# Reading a minibinder's interface with CG30010

The target is UPF0598 protein CG30010 from Drosophila melanogaster, and the binder is an 83-residue minibinder. Every structure and binding effect here is computed rather than measured.

Target sequence: MLFLDDAKMKNFTSCFKEKDFLKFFFNRLRLNKTSRYESEFPYISLCGRERNFIRCDDTPVVFTEQLRKDDTEVLSYAHAGQVLTLPYEPHKLYMDPRNGRVYHPAAPQVGGIGLVRSKLAIELSQHFEFLAGEASPTHFQWNGERLELQNEWVNNTQRFPMNEDCK

Starting design: GRKVRELRRNFKELFDIITGGKKQLSPGQLEVVYEFMWRFQFGGLDSVRKLRSFARRLRRAISSFPFDEEVRKELDEVFAKFQ

Here is the predicted structure of the unmutated complex.
Amino acid sequence: MLFLDDAKMKNFTSCFKEKDFLKFFFNRLRLNKTSRYESEFPYISLCGRERNFIRCDDTPVVFTEQLRKDDTEVLSYAHAGQVLTLPYEPHKLYMDPRNGRVYHPAAPQVGGIGLVRSKLAIELSQHFEFLAGEASPTHFQWNGERLELQNEWVNNTQRFPMNEDCK
Amino acid sequence: GRKVRELRRNFKELFDIITGGKKQLSPGQLEVVYEFMWRFQFGGLDSVRKLRSFARRLRRAISSFPFDEEVRKELDEVFAKFQ
């Protein structure tokens, strides 16, 4: 059994850029439900009989790019292009008013939530609409439509940011 | 320090060569390669002894893989750097 403790936690990216390896890695990533080291290492990575205890800066899924796939819009994560994508759900974009970070739904087995990296978040945030006096956006302009943001999904997610800036 | 960093670079070269030849491998053989890459990234390989042992295990695991002669020669050259 191995422990992760390194500087890679901030971005949670592999030292390998081979996209099929990234797919292998993320398919085996889970929330740590082993009752061991849960406070220090909220995630585990499974490889055969081995379990690596993992922590990261915020979420292990980090959306890096918006793409089109099969005539739909998707968000790509881990810089893996078309290999690691999830359906884009603009009405479920969530800006945390405490820190300004933007999140999107991700796979439930890793907490159900992924961070939108800063560059992409700045681009998407141009379409947020804030009603007067509100600290949180209420609507998102998308393809000529004014979507009402639906943030209830966040209540059913788990994330474990490492530092106080992400409380 | 320096020797550990050198050997770790040699592993990245090995994996680049192996994955560059992935069309020559079955899905099961690729899974073995990806398990070694996973263990390299997370396996706490922080000493010359551990890195040399890991290289021997990798070499043994892929010894029967159907790589063409060019790929095998490249791999052998890099594996020699772990001696």

The binder sits mainly on its second helix. Its Tyr34, Met37, Trp38, Phe40 and Phe42 cover an aromatic patch formed by target Phe16, Phe21, Phe24 and Phe25. Salt bridges surround them: binder Glu31 pairs with target Arg28, binder Arg39 with target Glu50, and binder Lys22, from the first helix, with target Glu18 and Asp20.

Substitutions are always in the binder. Each variant is built on and compared with the working design, the best so far, initially the starting design.

## The second helix and the aromatic patch

Problem: Do tryptophan in place of Glu31, phenylalanine in place of Glu35 and isoleucine in place of Gly43 do anything to binding at all?

Solution: Yes, they greatly weaken predicted binding. No reliable pose emerges, so the cause is uncertain, although tryptophan cannot keep the salt bridge to target Arg28.

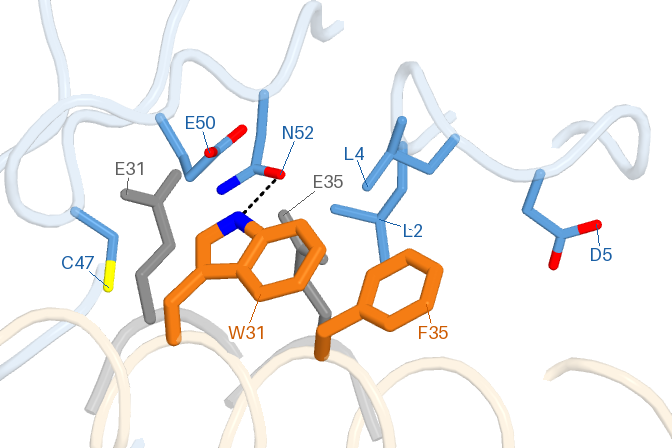
Trp31 and Phe35 (orange) with the overlaid old side chains (gray), near target Cys47, Glu50 and Asn52 (blue). Dashes in these pictures mark polar contacts in a single prediction; the description keeps to bonds found in a majority of the models.

Problem: How does binding shift, if at all, with tyrosine in place of Trp38, isoleucine in place of Gln41 and methionine in place of Phe42?

Solution: Predicted binding hardly shifts, and the working design stays. Tyr38 packs less widely but adds a hydrogen bond to target Asn52. Ile41 trades a hydrogen bond to target Ser14 for nonpolar packing. Gains and losses may cancel.

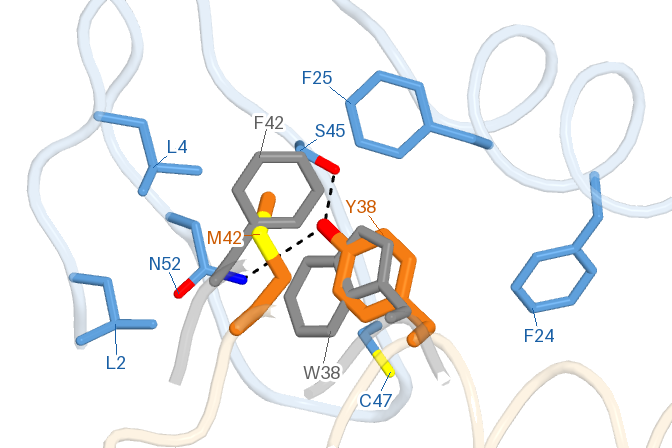
Tyr38 and Met42 substitutions, with target Phe24, Phe25, Ser45 and Asn52.

Problem: Do isoleucine in place of Lys12 and serine in place of Trp38 cost us any binding?

Solution: No, the computed gain is large, and this becomes the working design. On the first helix, Ile12 meets target Phe16 instead of Cys15. Ser38 gives up most of tryptophan's packing but hydrogen-bonds to target Asn52, while binder Glu35 gains a hydrogen bond to the backbone of target Gly48. Perhaps the helix seats differently, but neither substitution can claim the credit alone.

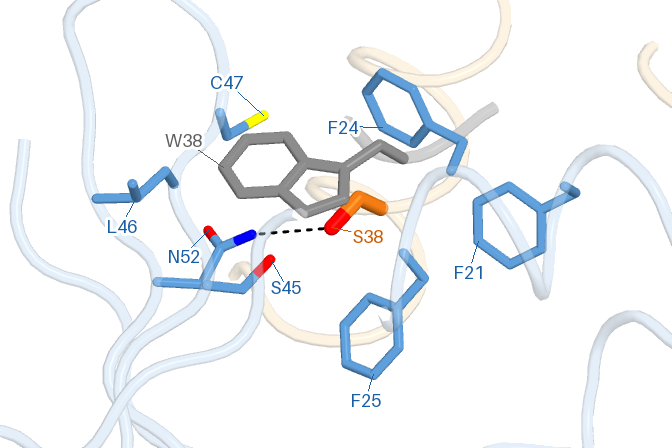
Serine in place of Trp38, with target Phe21, Ser45 and Asn52.

Problem: Do histidine in place of Ser38, lysine in place of Arg39, methionine in place of Phe42 and alanine in place of Gly43 improve or worsen binding?

Solution: They worsen it in the prediction. His38 packs more widely than serine, but the salt bridge to target Glu50 and the hydrogen bond to target Gly48 disappear, which may outweigh that packing.

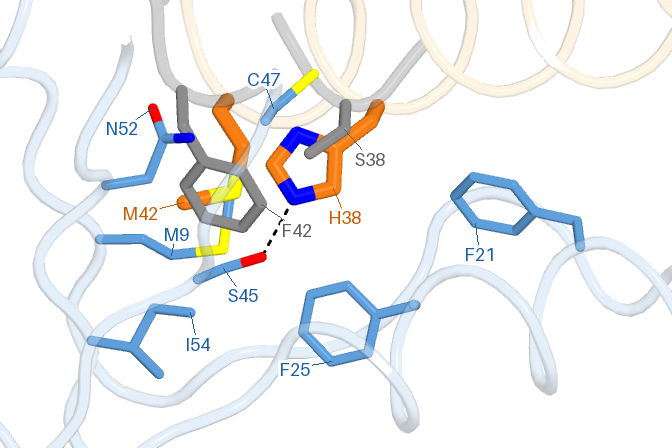
His38 and Met42 substitutions, with target Met9, Phe25, Ser45 and Ile54.

Problem: Do lysine in place of Ile12, glutamine in place of Ser38 and valine in place of Ile62 strengthen binding?

Solution: No, modelled binding gets much weaker, with no trustworthy pose to explain why. Ile62, on the third helix, has no steady target contact, so any effect there may be indirect.

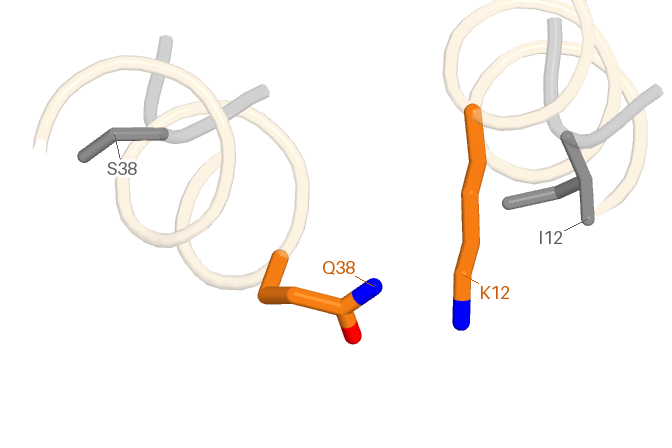
Glutamine in place of Ser38 and lysine in place of Ile12, with the old binder overlaid.

## Around the target's Glu18 and Asp20

Problem: Is the variant with tryptophan in place of Tyr34, glutamine in place of Ser38 and methionine in place of Phe42 an upgrade or a downgrade?

Solution: A steep predicted downgrade. Tyr34 hydrogen-bonds to target Glu18 in the working design, but the variant's placement is too uncertain to show what replaces that contact.

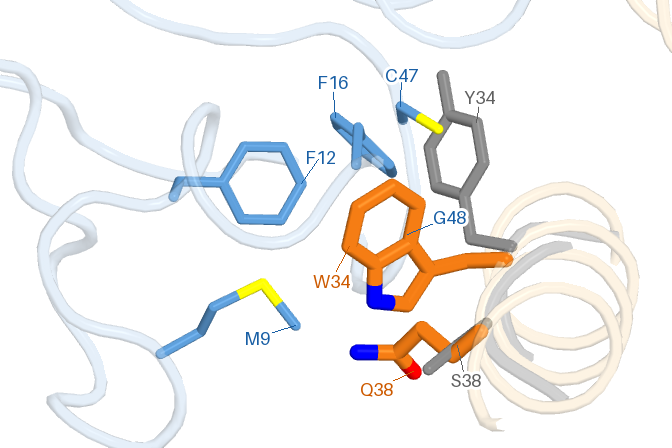
Trp34 and Gln38 substitutions, old binder overlaid, with target Met9, Phe12 and Phe16.

Problem: Do just tryptophan in place of Tyr34 and glutamine in place of Ser38 affect binding at all?

Solution: Yes, they sharply weaken computed binding, again without a dependable pose. The loss therefore does not require methionine at binder position 42.

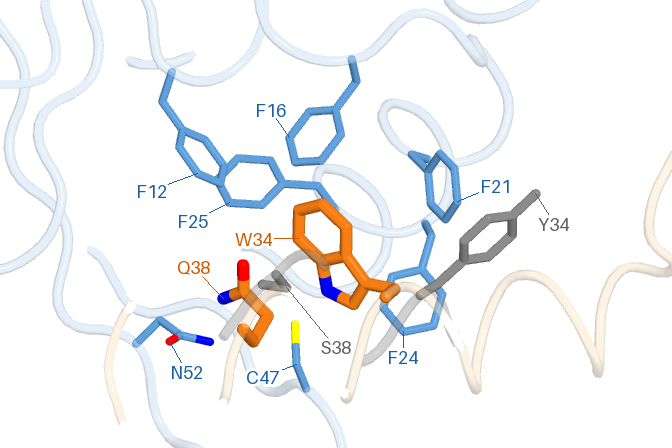
Trp34 and Gln38 substitutions, with target Phe21, Phe24 and Phe25.

Problem: How does binding shift, if at all, with tryptophan in place of Glu31, arginine in place of Tyr34 and tyrosine in place of Met37?

Solution: It is predicted to shift far downward. The new contacts are unclear, though losing the charge partner of target Arg28 and disturbing the packing on target Phe21 could both contribute.

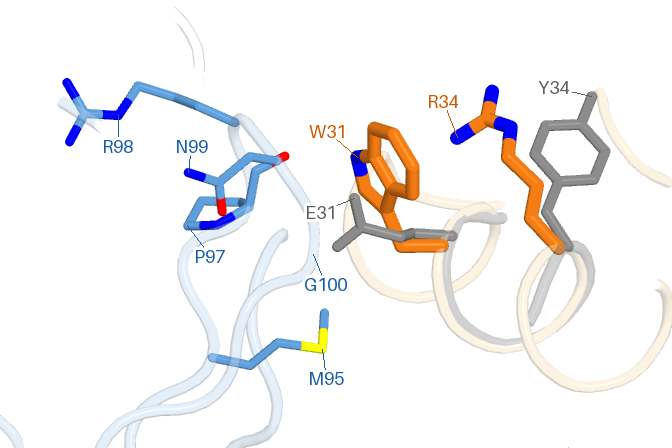
Trp31 and Arg34 substitutions, old binder overlaid, with target Met95, Pro97 and Arg98.

Problem: Do aspartate in place of Lys22, isoleucine in place of Tyr34, methionine in place of Glu35 and leucine in place of Gly43 cost us anything?

Solution: Yes, much of the expected binding is lost. The pose is unresolved, but aspartate would plausibly repel target Glu18 and Asp20, which lysine attracts.

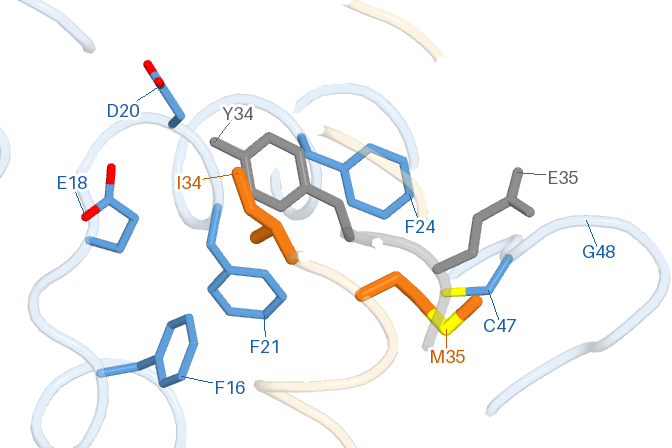
Ile34 and Met35 substitutions, with target Glu18, Phe24 and Cys47.

## The target's strands and neighbouring loops

Problem: Do lysine in place of Ile12, valine in place of Thr19, glutamine in place of Ser38 and methionine in place of Phe42 improve or worsen binding?

Solution: They improve predicted binding, and all enter the working design. Val19 rests against target Glu18, which threonine only grazes. Gln38 reaches further than serine, touching target Phe21, Phe24, Phe25 and Cys47 while hydrogen-bonding to Ser45 and Asn52. Flexible Met42 leaves target Phe12 and Phe25 for the loop at Ala7, Lys8 and Met9.

Lys12, Gln38 and Met42 all appear in earlier losing variants, so the combination seems to matter. Val19 is new but is not tested alone.

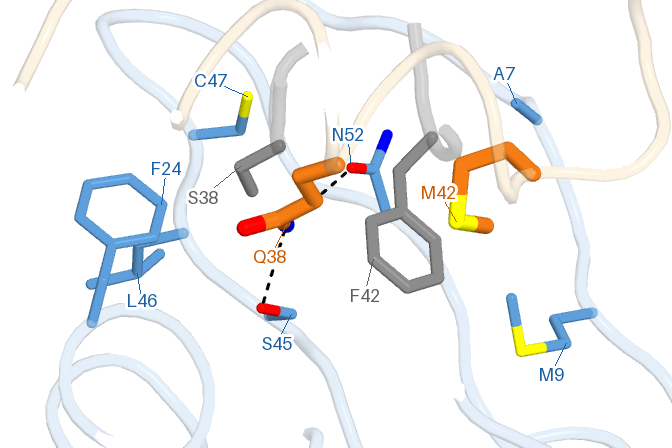
Gln38 and Met42 substitutions, with target Ala7, Met9, Ser45 and Asn52.

Problem: Do leucine in place of Phe15, tyrosine in place of Gln38 and leucine in place of Gln41 strengthen binding?

Solution: No, computed binding becomes far weaker. Leu15 still touches target Phe16, but hydrogen bonds to target Asn52 and the Cys15 and Gly48 backbones vanish, as does the salt bridge to target Asp20. Leu41's added aromatic contacts apparently cannot compensate.

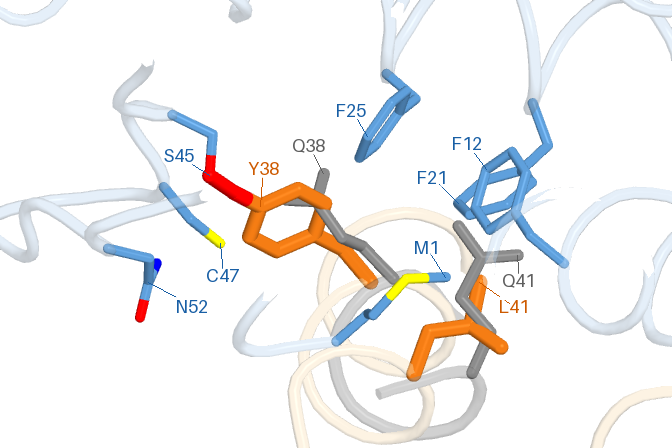
Tyr38 and Leu41 substitutions, with target Phe12, Phe21, Ser45 and Asn52.

Problem: Is the variant with tyrosine in place of Val19, phenylalanine in place of Lys22 and threonine in place of Gln41 an upgrade or a downgrade?

Solution: A large downgrade in modelled binding, with no convincing placement. One possible cause is that phenylalanine cannot form lysine's salt bridges to target Glu18 and Asp20.

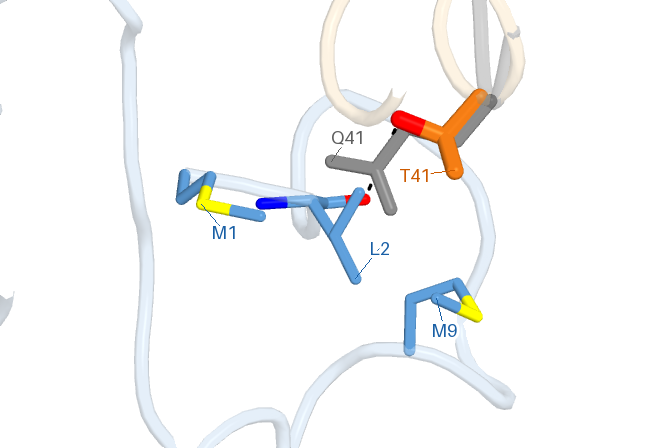
Threonine in place of Gln41, old binder overlaid, with target Met1, Leu2 and Met9.

Problem: Do tyrosine in place of Gln38 and isoleucine in place of Met42 do anything to binding?

Solution: Yes, they are predicted to weaken it greatly. Tyr38 keeps the hydrogen bond to target Ser45 but drops the one to Asn52, although binder Arg39 picks one up there. Shorter, branched Ile42 touches only target Asn52, suggesting that methionine's reach is useful.

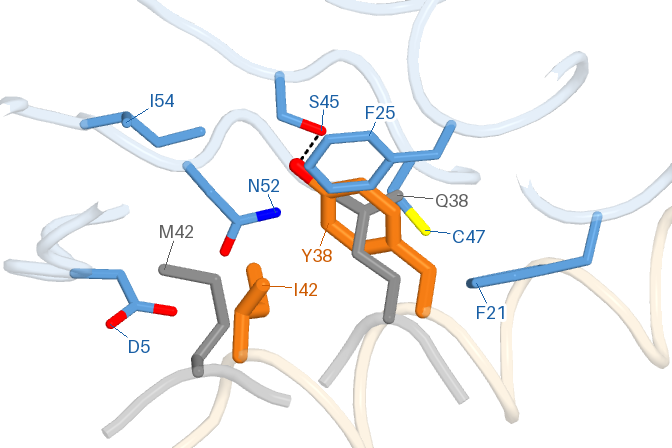
Tyr38 and Ile42 substitutions, with target Ser45, Asn52 and Ile54.

## The centre of the interface and its surroundings

Problem: How does binding shift, if at all, with serine in place of Gly1, tryptophan in place of Tyr34 and threonine in place of Val71?

Solution: Predicted binding shifts upward, and all are carried into the working design. Trp34 exchanges tyrosine's hydrogen bond to target Glu18 for packing against it, and still covers target Asp20, Phe21 and Phe24. Its broader ring is a plausible contributor, since Ser1 and Thr71 make no steady target contact, but their effects are not separated. Notice that Trp34 with Gln38 fares badly in the earlier background.

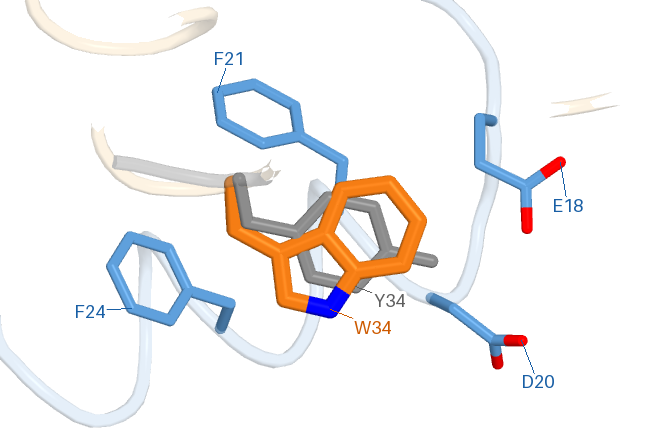
Tryptophan in place of Tyr34, with target Glu18, Asp20, Phe21 and Phe24.

Problem: Do asparagine in place of Val19, tryptophan in place of Gln38 and tyrosine in place of Lys50 cost us any binding?

Solution: Yes, the computed loss is large, and no credible pose explains it. Tryptophan fits position 38 in the starting design, so bulk alone is an incomplete answer.

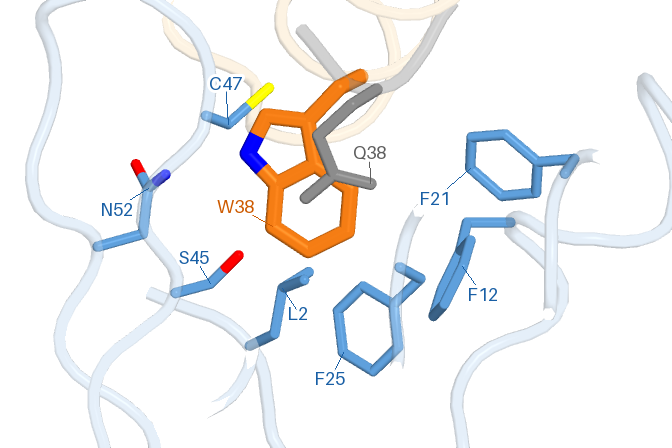
Tryptophan in place of Gln38, with target Phe21, Phe25 and Asn52.

Problem: Do lysine in place of Arg39, glutamine in place of Met42 and methionine in place of Phe54 improve or worsen binding?

Solution: They worsen expected binding severely and leave the pose in doubt. Polar glutamine may suit target Met9 and Ile54 poorly, while replacing Phe54 on the third helix could disturb the binder's own fold.

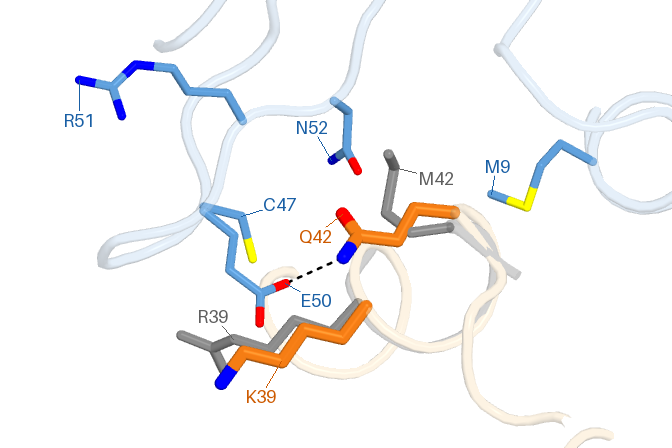
Gln42 and Lys39 substitutions, old binder overlaid, with target Met9, Glu50 and Asn52.

Problem: Do threonine in place of Val19, serine in place of both Gln38 and Gln41, and phenylalanine in place of Arg49 strengthen binding?

Solution: No, predicted binding is much weaker, and the binder cannot be placed reliably. Ser38 belongs to an earlier working design, so it is not inherently unsuitable. Ser41 might be too short to keep glutamine's hydrogen bonds to target Ser14 and Cys15.

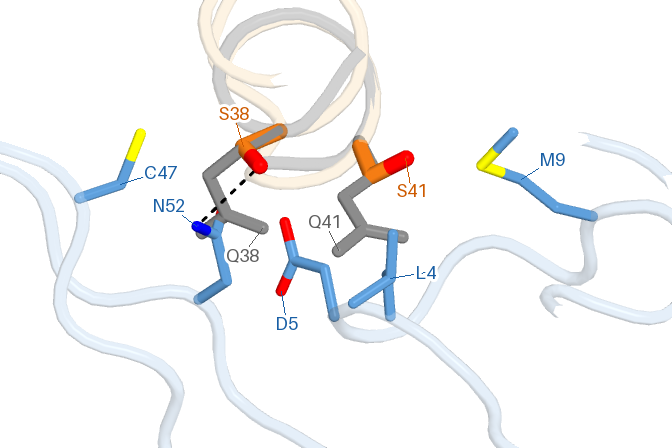
Ser41 and Ser38 substitutions, old binder overlaid, with target Met9, Cys47 and Asn52.

Problem: Is the variant with tyrosine in place of Trp34, histidine in place of Gln38, lysine in place of Arg39 and glutamate in place of Arg49 an upgrade or a downgrade?

Solution: A major computed downgrade. Tyr34 regains its hydrogen bond to target Glu18, and Lys39 keeps the salt bridge to target Glu50. However, His38 lacks glutamine's hydrogen bond to target Asn52, and the unchanged binder Gln41 loses those to target Ser14 and Cys15. The damage may thus extend beyond the substituted positions.

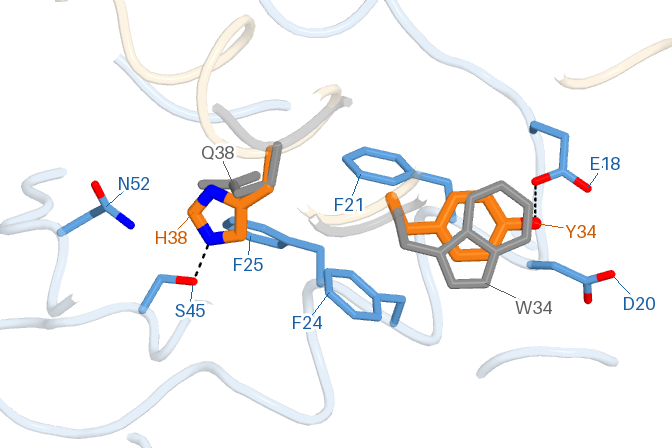
His38 and Tyr34 substitutions, with target Glu18, Phe21, Ser45 and Asn52.

## The whole interface

The best design overall is: SRKVRELRRNFKELFDIIVGGKKQLSPGQLEVVWEFMQRFQMGGLDSVRKLRSFARRLRRAISSFPFDEETRKELDEVFAKFQ

It differs from the start by Ser1, Val19, Trp34, Gln38, Met42 and Thr71. Its predicted binding is far better, and its interface is modelled with confidence.

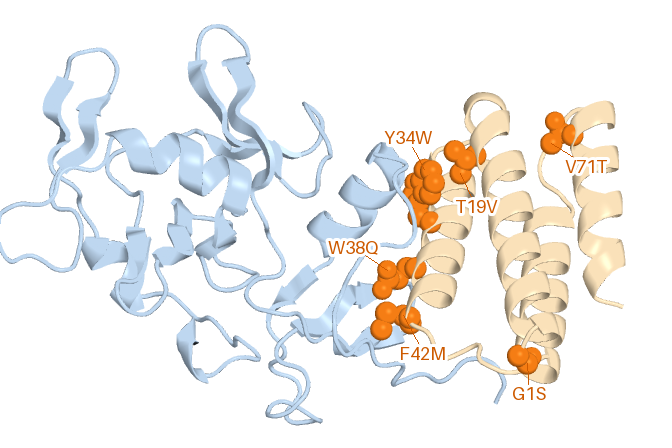
The final complex, with the target pale blue, the binder pale orange and side chains that differ from the start as orange spheres.

So what does this target want? The predictions favor a helix that covers its phenylalanines, with a broad aromatic ring at binder position 34 supported by Met37, Phe40 and the first helix's Phe15. At position 38 they favor a polar side chain, glutamine or serine depending on context, that hydrogen-bonds to target Asn52. The best combination also has glutamine at 41 for target Ser14 and Cys15, a flexible nonpolar chain at 42 for target Met9 and Ile54, and valine at 19 against target Glu18.

Around that centre, the predictions favor keeping binder Lys22, Glu31 and Arg39 opposite complementary charges, and Glu35 by the backbone of target Gly48. Because substitutions always come in groups here, these preferences are best read together. They argue against trading the rim's charges for hydrophobic bulk, and against adding packing at the expense of the hydrogen bonds around the aromatic patch.